Side-chain replacements in a minibinder against a bacterial Aha1-like protein

A phenylalanine on one of the target's helices lay amid the binding site, with small alanines beside it, an aromatic loop nearby and charged residues around the rim. The target was a bacterial Activator of Hsp90 ATPase homologue 1/2-like C-terminal domain-containing protein, and the binder was a 93-residue minibinder. All structures and outcomes here came from computation, not measurement.

Target sequence: MIRRRVVVRGPVEAVFTRFTAGIGQWWPLDQFSYGGERSADLVLEGRAGGRFYERFRDGEEHEIGRVLVYEPPHRVVFTWNQANWAGPTQVEVRFFPEGDGTRVELEHRGWDELGEAGAATQRAFAGGWGVILDRFASRAEA

Starting binder: MSRRKEEIKEFKEDFRIFKKAAREKNNSAVWRQIVFLIKLFIVGFRNENDEEDFEEAPEGFEFKDDPDDESVRKKFEEWLKRLEEILDKAEEE

The two are predicted to dock like this:
């Protein structure tokens, strides 16, 4: 299981909205995208049963997963899957008031169900989440 | 075995797994997914190791390159080979 946390400025509702509805605006698409320079957006749909996907400039969509739980402003759970995985992993993000700001806690689990590459994939994602959440936190301060 | 040497050995094993998957791709969705994992792998390696190991990191592939571009595929494969050589050298030291 991967666990990461950051504390960012702003009330829980605003931080939740920026994390979810605003994901395409803060996610480092130049570094972490399926399409590279062809990537135009990342979308996390704000409802249970919604999609989590990357959109390319030519209109093609690369579905990453599905939204399992959408409980604004406190909690979202979505899947992260790749075509060759035995099953999807789950990302849970929780939002708590902390001082003048919001503590964002991320858990990414389900690595045991990926088969042979599970541990290697978990290690790669652990590194990636660190950079990605630091980007989220720095954008909150700009 | 030192902590650094053990970490390099582990990253080499992870890299071998990802490289095998990249060689088996005949599906653009799988290929772009493997490229994504390699990007994450590199970030994790740099964050947990001395960045000096990447002073001689191979050129020719950038994270913003489009993995579905045919010319990028060749560049990426050459880049993977050179990265493996760098990791082999770092493990021996």
């Amino acid at each position: 299981m991967i666990r990461r946390r950051v504390v960012v400025r702003g009330p829980v509702e605003a931080v939740f909205t920026r994390f979810t509805a605003g994901i395409g605006q803060w996610w480092p698409l130049d570094q972490f995208s399926y399409g590279g320079e062809r990537s135009a957006d990342l979308v996390l749909e704000g409802r249970a049963g919604g999609r989590f996907y990357e959109r390319f400039r030519d209109g093609e969509e690369h579905e990453i997963g599905r939204v399992l739980v959408y409980e604004p402003p406190h909690r979202v759970v979505f899947t992260w899957n790749q075509a060759n995985w035995a099953g999807p992993t789950q990302v849970e993000v929780r939002f708590f008031p902390e001082g003048d700001g919001t503590r964002v806690e991320l858990e990414h689990r389900g690595w045991d169900e990926l088969g042979e590459a599970g541990a290697a994939t978990q290690r790669a994602f652990a590194g990636g989440w660190g950079v990605i959440l630091d980007r989220f936190a720095s954008r909150a301060e700009a | 075995m030192s902590r650094r040497k053990e970490e390099i050995k582990e990253f080499k094993e992870d890299f071998r797994i990802f490289k095998k998957a990249a060689r088996e791709k005949n599906n653009s969705a799988v290929w772009r997914q493997i490229v994504f994992l390699i990007k994450l792998f590199i970030v994790g390696f740099r964050n947990e190791n001395d960045e000096e190991d990447f002073e001689e990191a191979p050129e020719g592939f950038e994270f913003k390159d489009d993995p579905d571009d045919e010319s990028v595929r060749k560049k990426f494969e050459e880049w993977l080979k050179r990265l493996e050589e760098i990791l082999d050298k770092a493990e021996e030291e």

Each step made replacements in the best binder so far, called the template.

The first step was L40K, on the binder's second helix, where leucine had rested against target F32, A124 and F125. Following this replacement, the target was predicted to be bound far worse than by the template. No reliable pose emerged, probably because burying a charge among nonpolar side chains is costly.

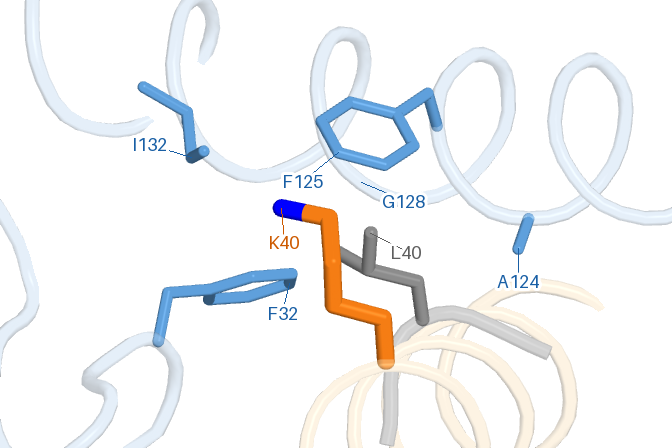
L40K is shown with the old side chain in gray, the new one in orange and target residues, including F32, A124 and F125, in blue. In every panel, a dashed line is a polar contact in that particular model; the discussion ignores those that don't recur across predictions.

V30T replaced a second-helix valine that only grazed target A83. It left predicted binding about as it was, and the template was kept. Threonine made no lasting contact, suggesting that this peripheral position had little use for a hydroxyl.

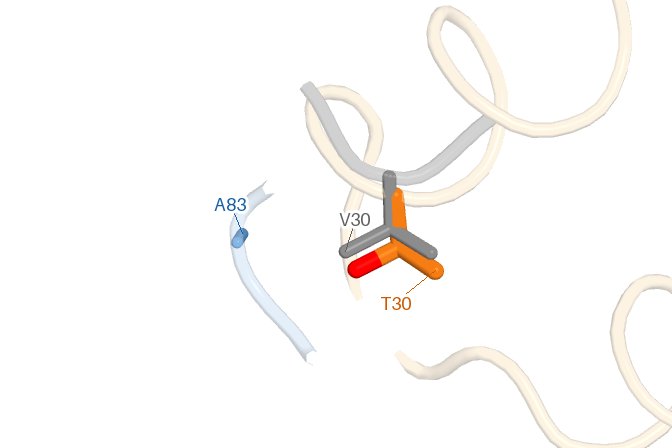
V30T is shown with target A83.

Next came E10A/I34Y/L37E/N47D. Binder E10, on the first helix, had formed a salt bridge with target R123, and L37 had leaned on target F125; the other two made little or no contact. Modelled binding went down. E37 hydrogen-bonded to target Q82, A10 lost the bridge, and D47 sat near target D134. Lost packing and repulsion between acids may both have contributed.

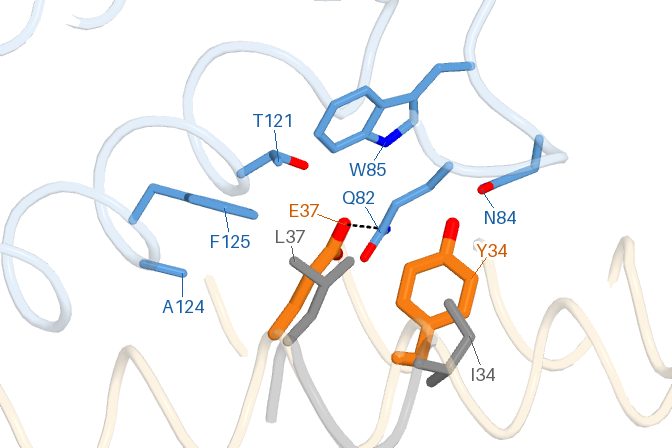
L37E and I34Y are shown with target Q82, T121 and F125.

E10S/F36L/L37Y/D65E revisited two of those positions. It also changed binder F36, nestled among target F32, S33, Y34, W80 and F125, and a loop aspartate at the interface's edge. On this prediction, binding would be much weaker. The variant could not be placed with confidence, though reshaping two adjacent packing residues may have spoiled the fit.

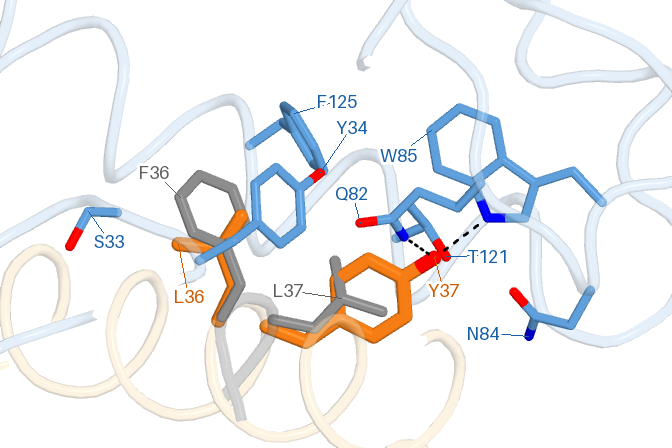
F36L and L37Y are shown with target Y34, Q82 and F125.

In D14N/I17F/K39R/D66H, the two aspartates had formed salt bridges with target R123 and R38, respectively. Binder I17 had touched target A117, and K39 had hydrogen-bonded to the backbone of target S33. The computed verdict was a large loss. No dependable pose remained, perhaps because two salt bridges were removed together.

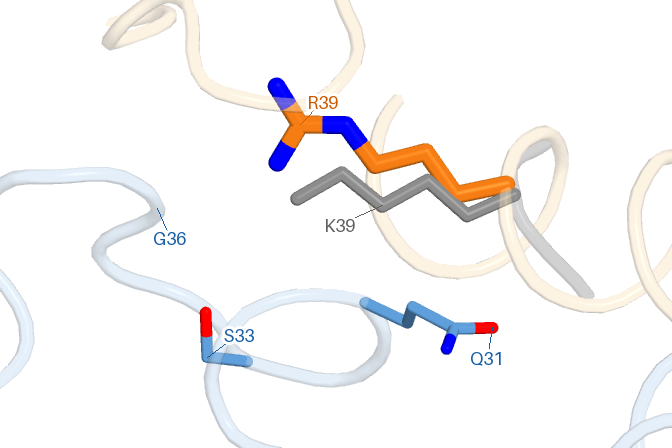
K39R is shown with target Q31, S33 and G36.

E10Q/Q33D/F36N/I42D changed binder E10 and F36 again, along with the noncontacting I42 and with Q33, which had reached target Y34, H62, Q82 and A83. It made for a worse predicted binder. The pose shifted: D33 hydrogen-bonded to the backbone of target A83 and N84, N36 kept only target Y34, and Q10 touched target R123 without a salt bridge. No single cause could be separated out.

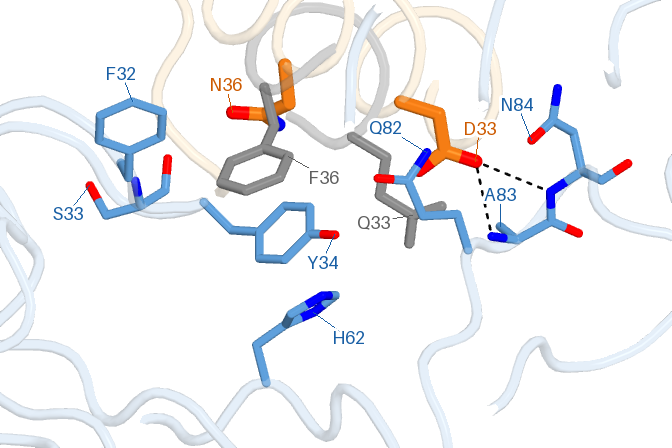
Q33D and F36N are shown with target Y34, Q82, A83 and N84.

K39N shortened the second-helix lysine that bonded to the backbone of target S33. After this replacement, the target was predicted to be bound better, and the variant became the template. N39 merely brushed target Q31 and F32, but binder L37 gained target T121, F41 gained target A124, and R32 traded its bonds to target E60 and H62 for one to the Y34 backbone. The shorter side chain may have let the helix settle differently.

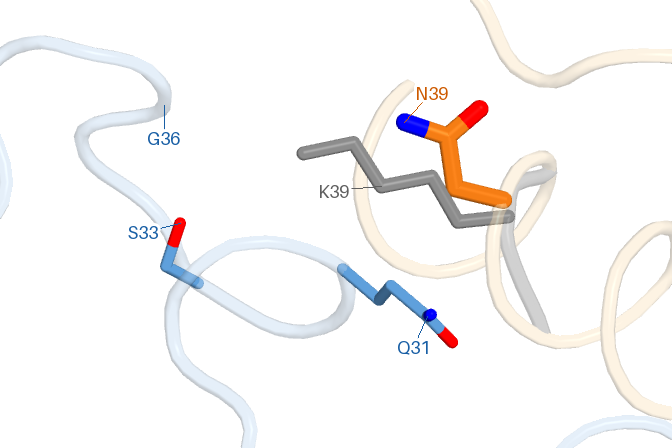
K39N is shown with target Q31, S33 and G36.

Q33I/F36Y/F41H/F63W followed. Binder Q33 had hydrogen-bonded to target H62 and A83, F36 lay among the target's aromatics, F41 touched target A124, and loop residue F63 made only glancing contact. Predicted binding fell sharply. I33 lost the hydrogen bonds and Y36 no longer reached target F125, either of which could have mattered.

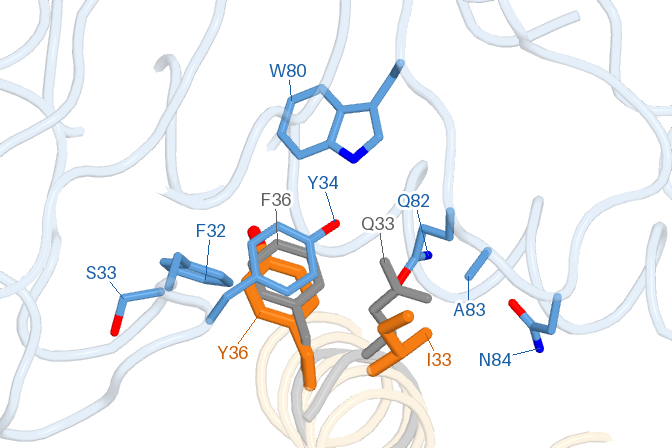
F36Y and Q33I are shown with target F32, Y34, W80 and Q82.

R32K/F36I/L37R/N39G ran along the second helix. Binder R32, F36 and N39 had faced the target loop spanning Q31 to Y34, while L37 touched target Q82, T121 and F125. Binding was expected to be much weaker. No trustworthy pose was found; a charge on the nonpolar patch and a helix-loosening glycine were plausible causes.

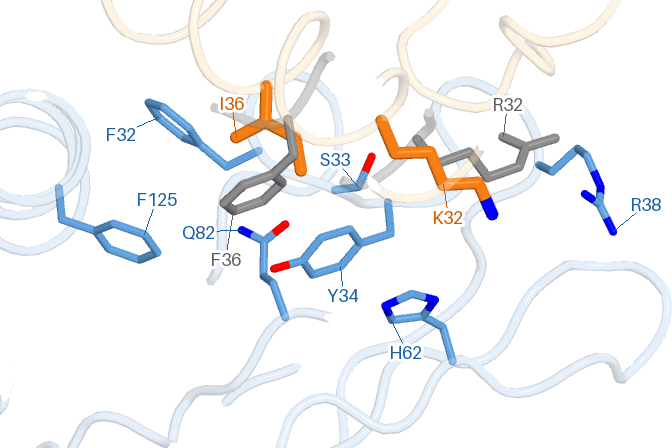
F36I and R32K, laid onto the earlier design's pose, are shown with target F32, Y34, R38 and F125.

E10Q/R32Y/F36Y/L37M altered the binder's salt bridge to target R123, its hydrogen bond to target Y34 and two of its contacts with target F125. The predicted verdict was a loss. Q10 and Y32 kept their partners through packing alone, and neither Y36 nor M37 reached target F125, so several small costs may have added up.

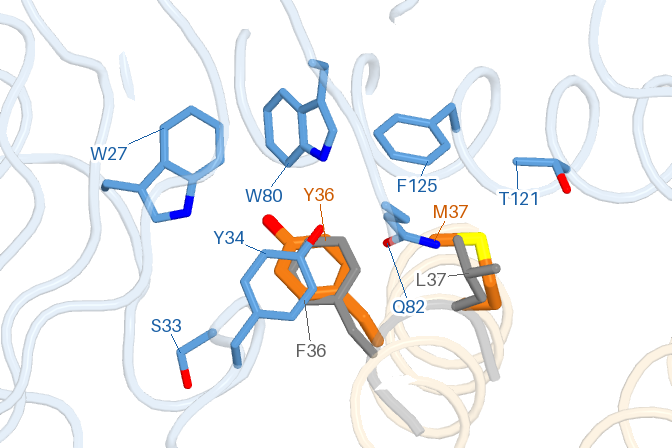
F36Y and L37M are shown with target Y34, W80, T121 and F125.

In D14S/I34V/L37Y/L40F, the aspartate had paired with target R123, the isoleucine had grazed target Q82, and both leucines had covered target F125. The result was a far worse binder in the model. F40 extended to target G128 and I132, but S14 lost the salt bridge, and binder Y37 and F36 were both off target F125. Two added rings may have crowded the patch.

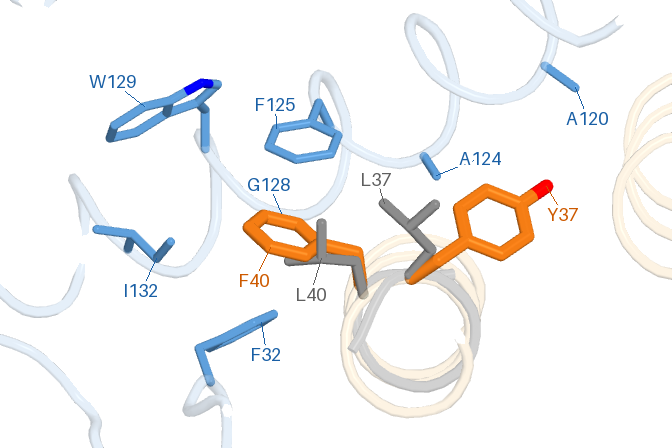
L40F and L37Y are shown with target F32, F125, G128 and I132.

F36N/L40M/F41E/N47E replaced three nonpolar residues that together covered target F32, A124 and F125, plus an asparagine lying on target V131. With these replacements, the target was predicted to be bound worse. N36 hydrogen-bonded to the backbone of target S33, and M40 added target G128. Both glutamates kept the old contacts, but their charges may have been ill suited to that nonpolar surface.

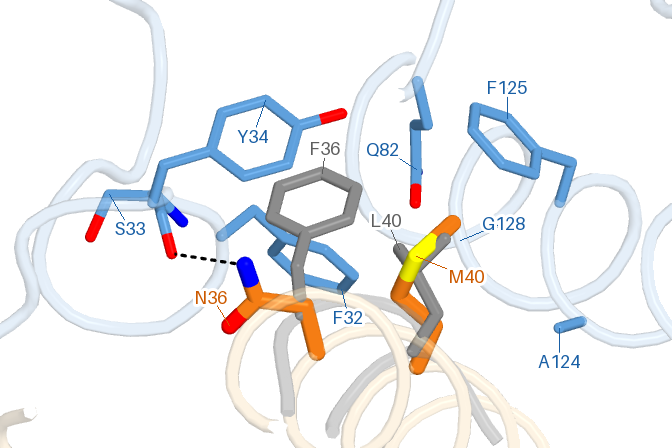
L40M and F36N are shown with target F32, S33, F125 and G128.

A21V/F36N/F41R/N47K returned to three of those positions and added a first-helix alanine that had no stable contact. This combination strengthened predicted binding and became the template. K47 formed a salt bridge with target D134, and the unchanged binder K20 formed one with target E116. R41 lay against target R123 and A124 despite the like charge, while V21 and N36 made only light contact. The new charge pairs plausibly outweighed the lost aromatic packing, although no replacement was tested alone.

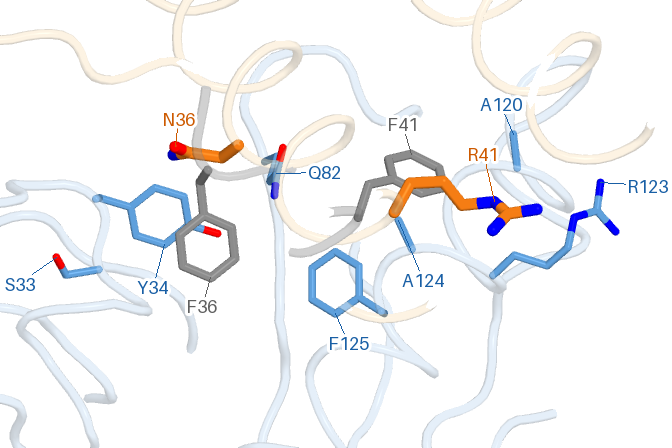
F36N and F41R are shown with target Y34, R123, A124 and F125.

In I17V/Q33D/V35L/R41Q, binder I17 had touched target E116 and A117, Q33 target Q82 and A83, and R41 target R123 and A124; V35 had no partner. Computed binding dropped below the template's. D33 hydrogen-bonded to the backbone of target A83, and Q41 shed both the repulsion and the packing with target R123. These contacts did not clearly explain the loss.

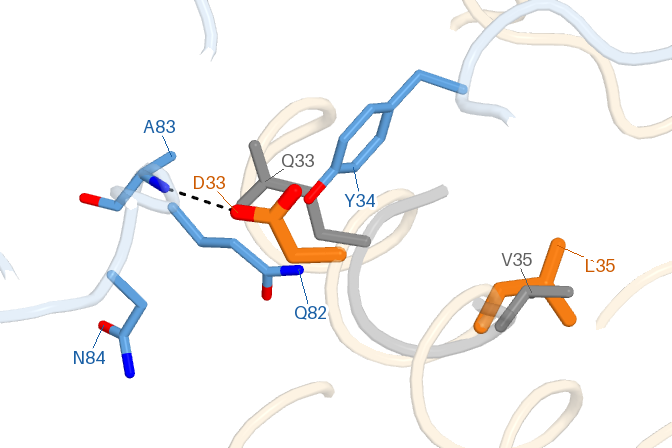
Q33D and V35L are shown with target Y34, Q82, A83 and N84.

E10Q/L40M/V43G/E70K changed the glutamate paired with target R123, the leucine on target F125, a valine touching target F32 and V131, and a noncontacting third-helix residue. On this prediction, binding would be stronger, so all four were carried forward. M40 kept the leucine's partners and added target G128, Q10 still touched target R123, and G43 scarcely met the target. Flexible methionine may have fitted better with the valine gone, but the credit could not be assigned.

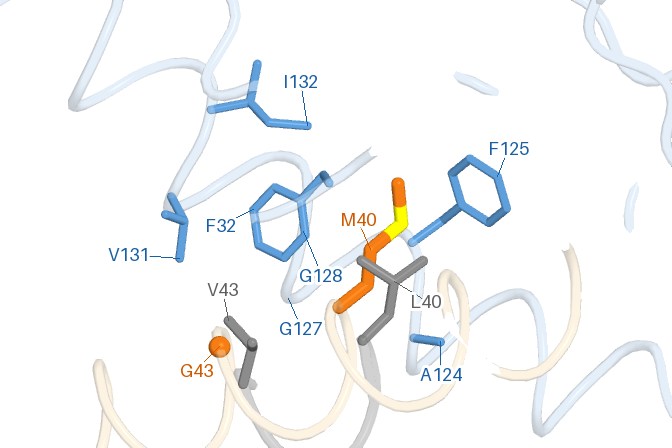
L40M and V43G are shown with target F32, F125, G128 and V131.

D14W replaced the first-helix aspartate that lay against target A120 and bridged to target R123. The computed verdict was a large loss, and the template stayed. No credible pose was obtained, probably because the bulky indole both removed the charge pair and fitted poorly against the target helix.

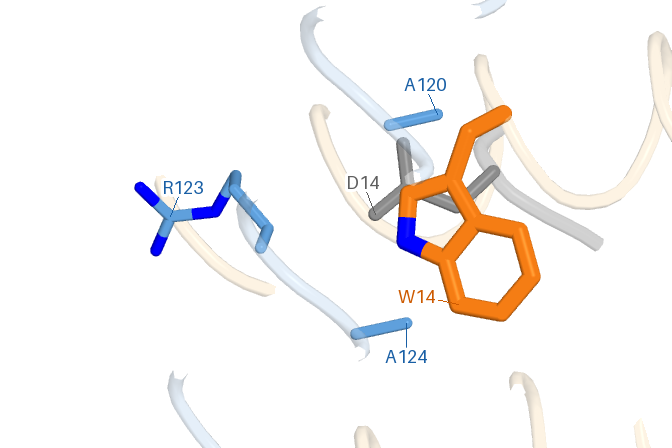
D14W is shown with target A120, R123 and A124.

The best design overall carried E10Q/A21V/F36N/K39N/L40M/F41R/V43G/N47K/E70K and was predicted to bind far better than the starting one.

Final binder: MSRRKEEIKQFKEDFRIFKKVAREKNNSAVWRQIVNLINMRIGGFRKENDEEDFEEAPEGFEFKDDPDDKSVRKKFEEWLKRLEEILDKAEEE

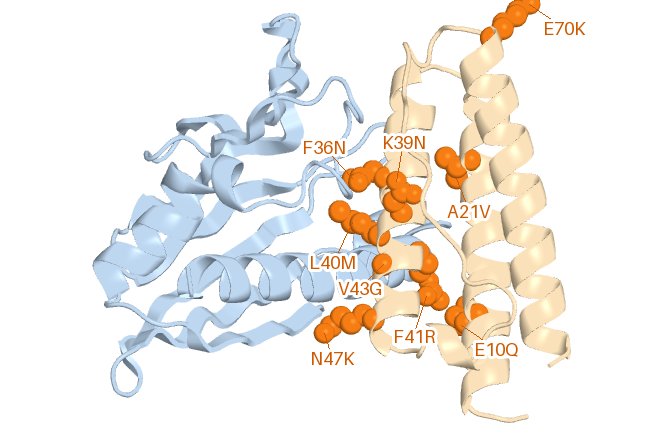
The final complex is shown with the target in pale blue, the binder in pale orange and the side chains that differ from the start as orange spheres.

The predictions favored nonpolar, nonaromatic side chains over target F32, A124 and F125: leucine at binder position 37, and leucine or methionine at 40. Around this core they favored complementary charges, with binder D14 facing target R123, K20 facing target E116 and K47 facing target D134. Binder I17 and F18 supplied further packing on the target helix. Toward the target's loops, the preference was for glutamine at binder position 33 and asparagine over lysine at 39, while position 36 could do without its ring in suitable company.

The clearest things to avoid were lysine at binder position 40 and tryptophan at 14, each sufficient alone for a large predicted loss. Replacing binder L37 or Q33, or placing an acid at 47 near target D134, also accompanied weaker predicted binding every time, though always alongside other replacements.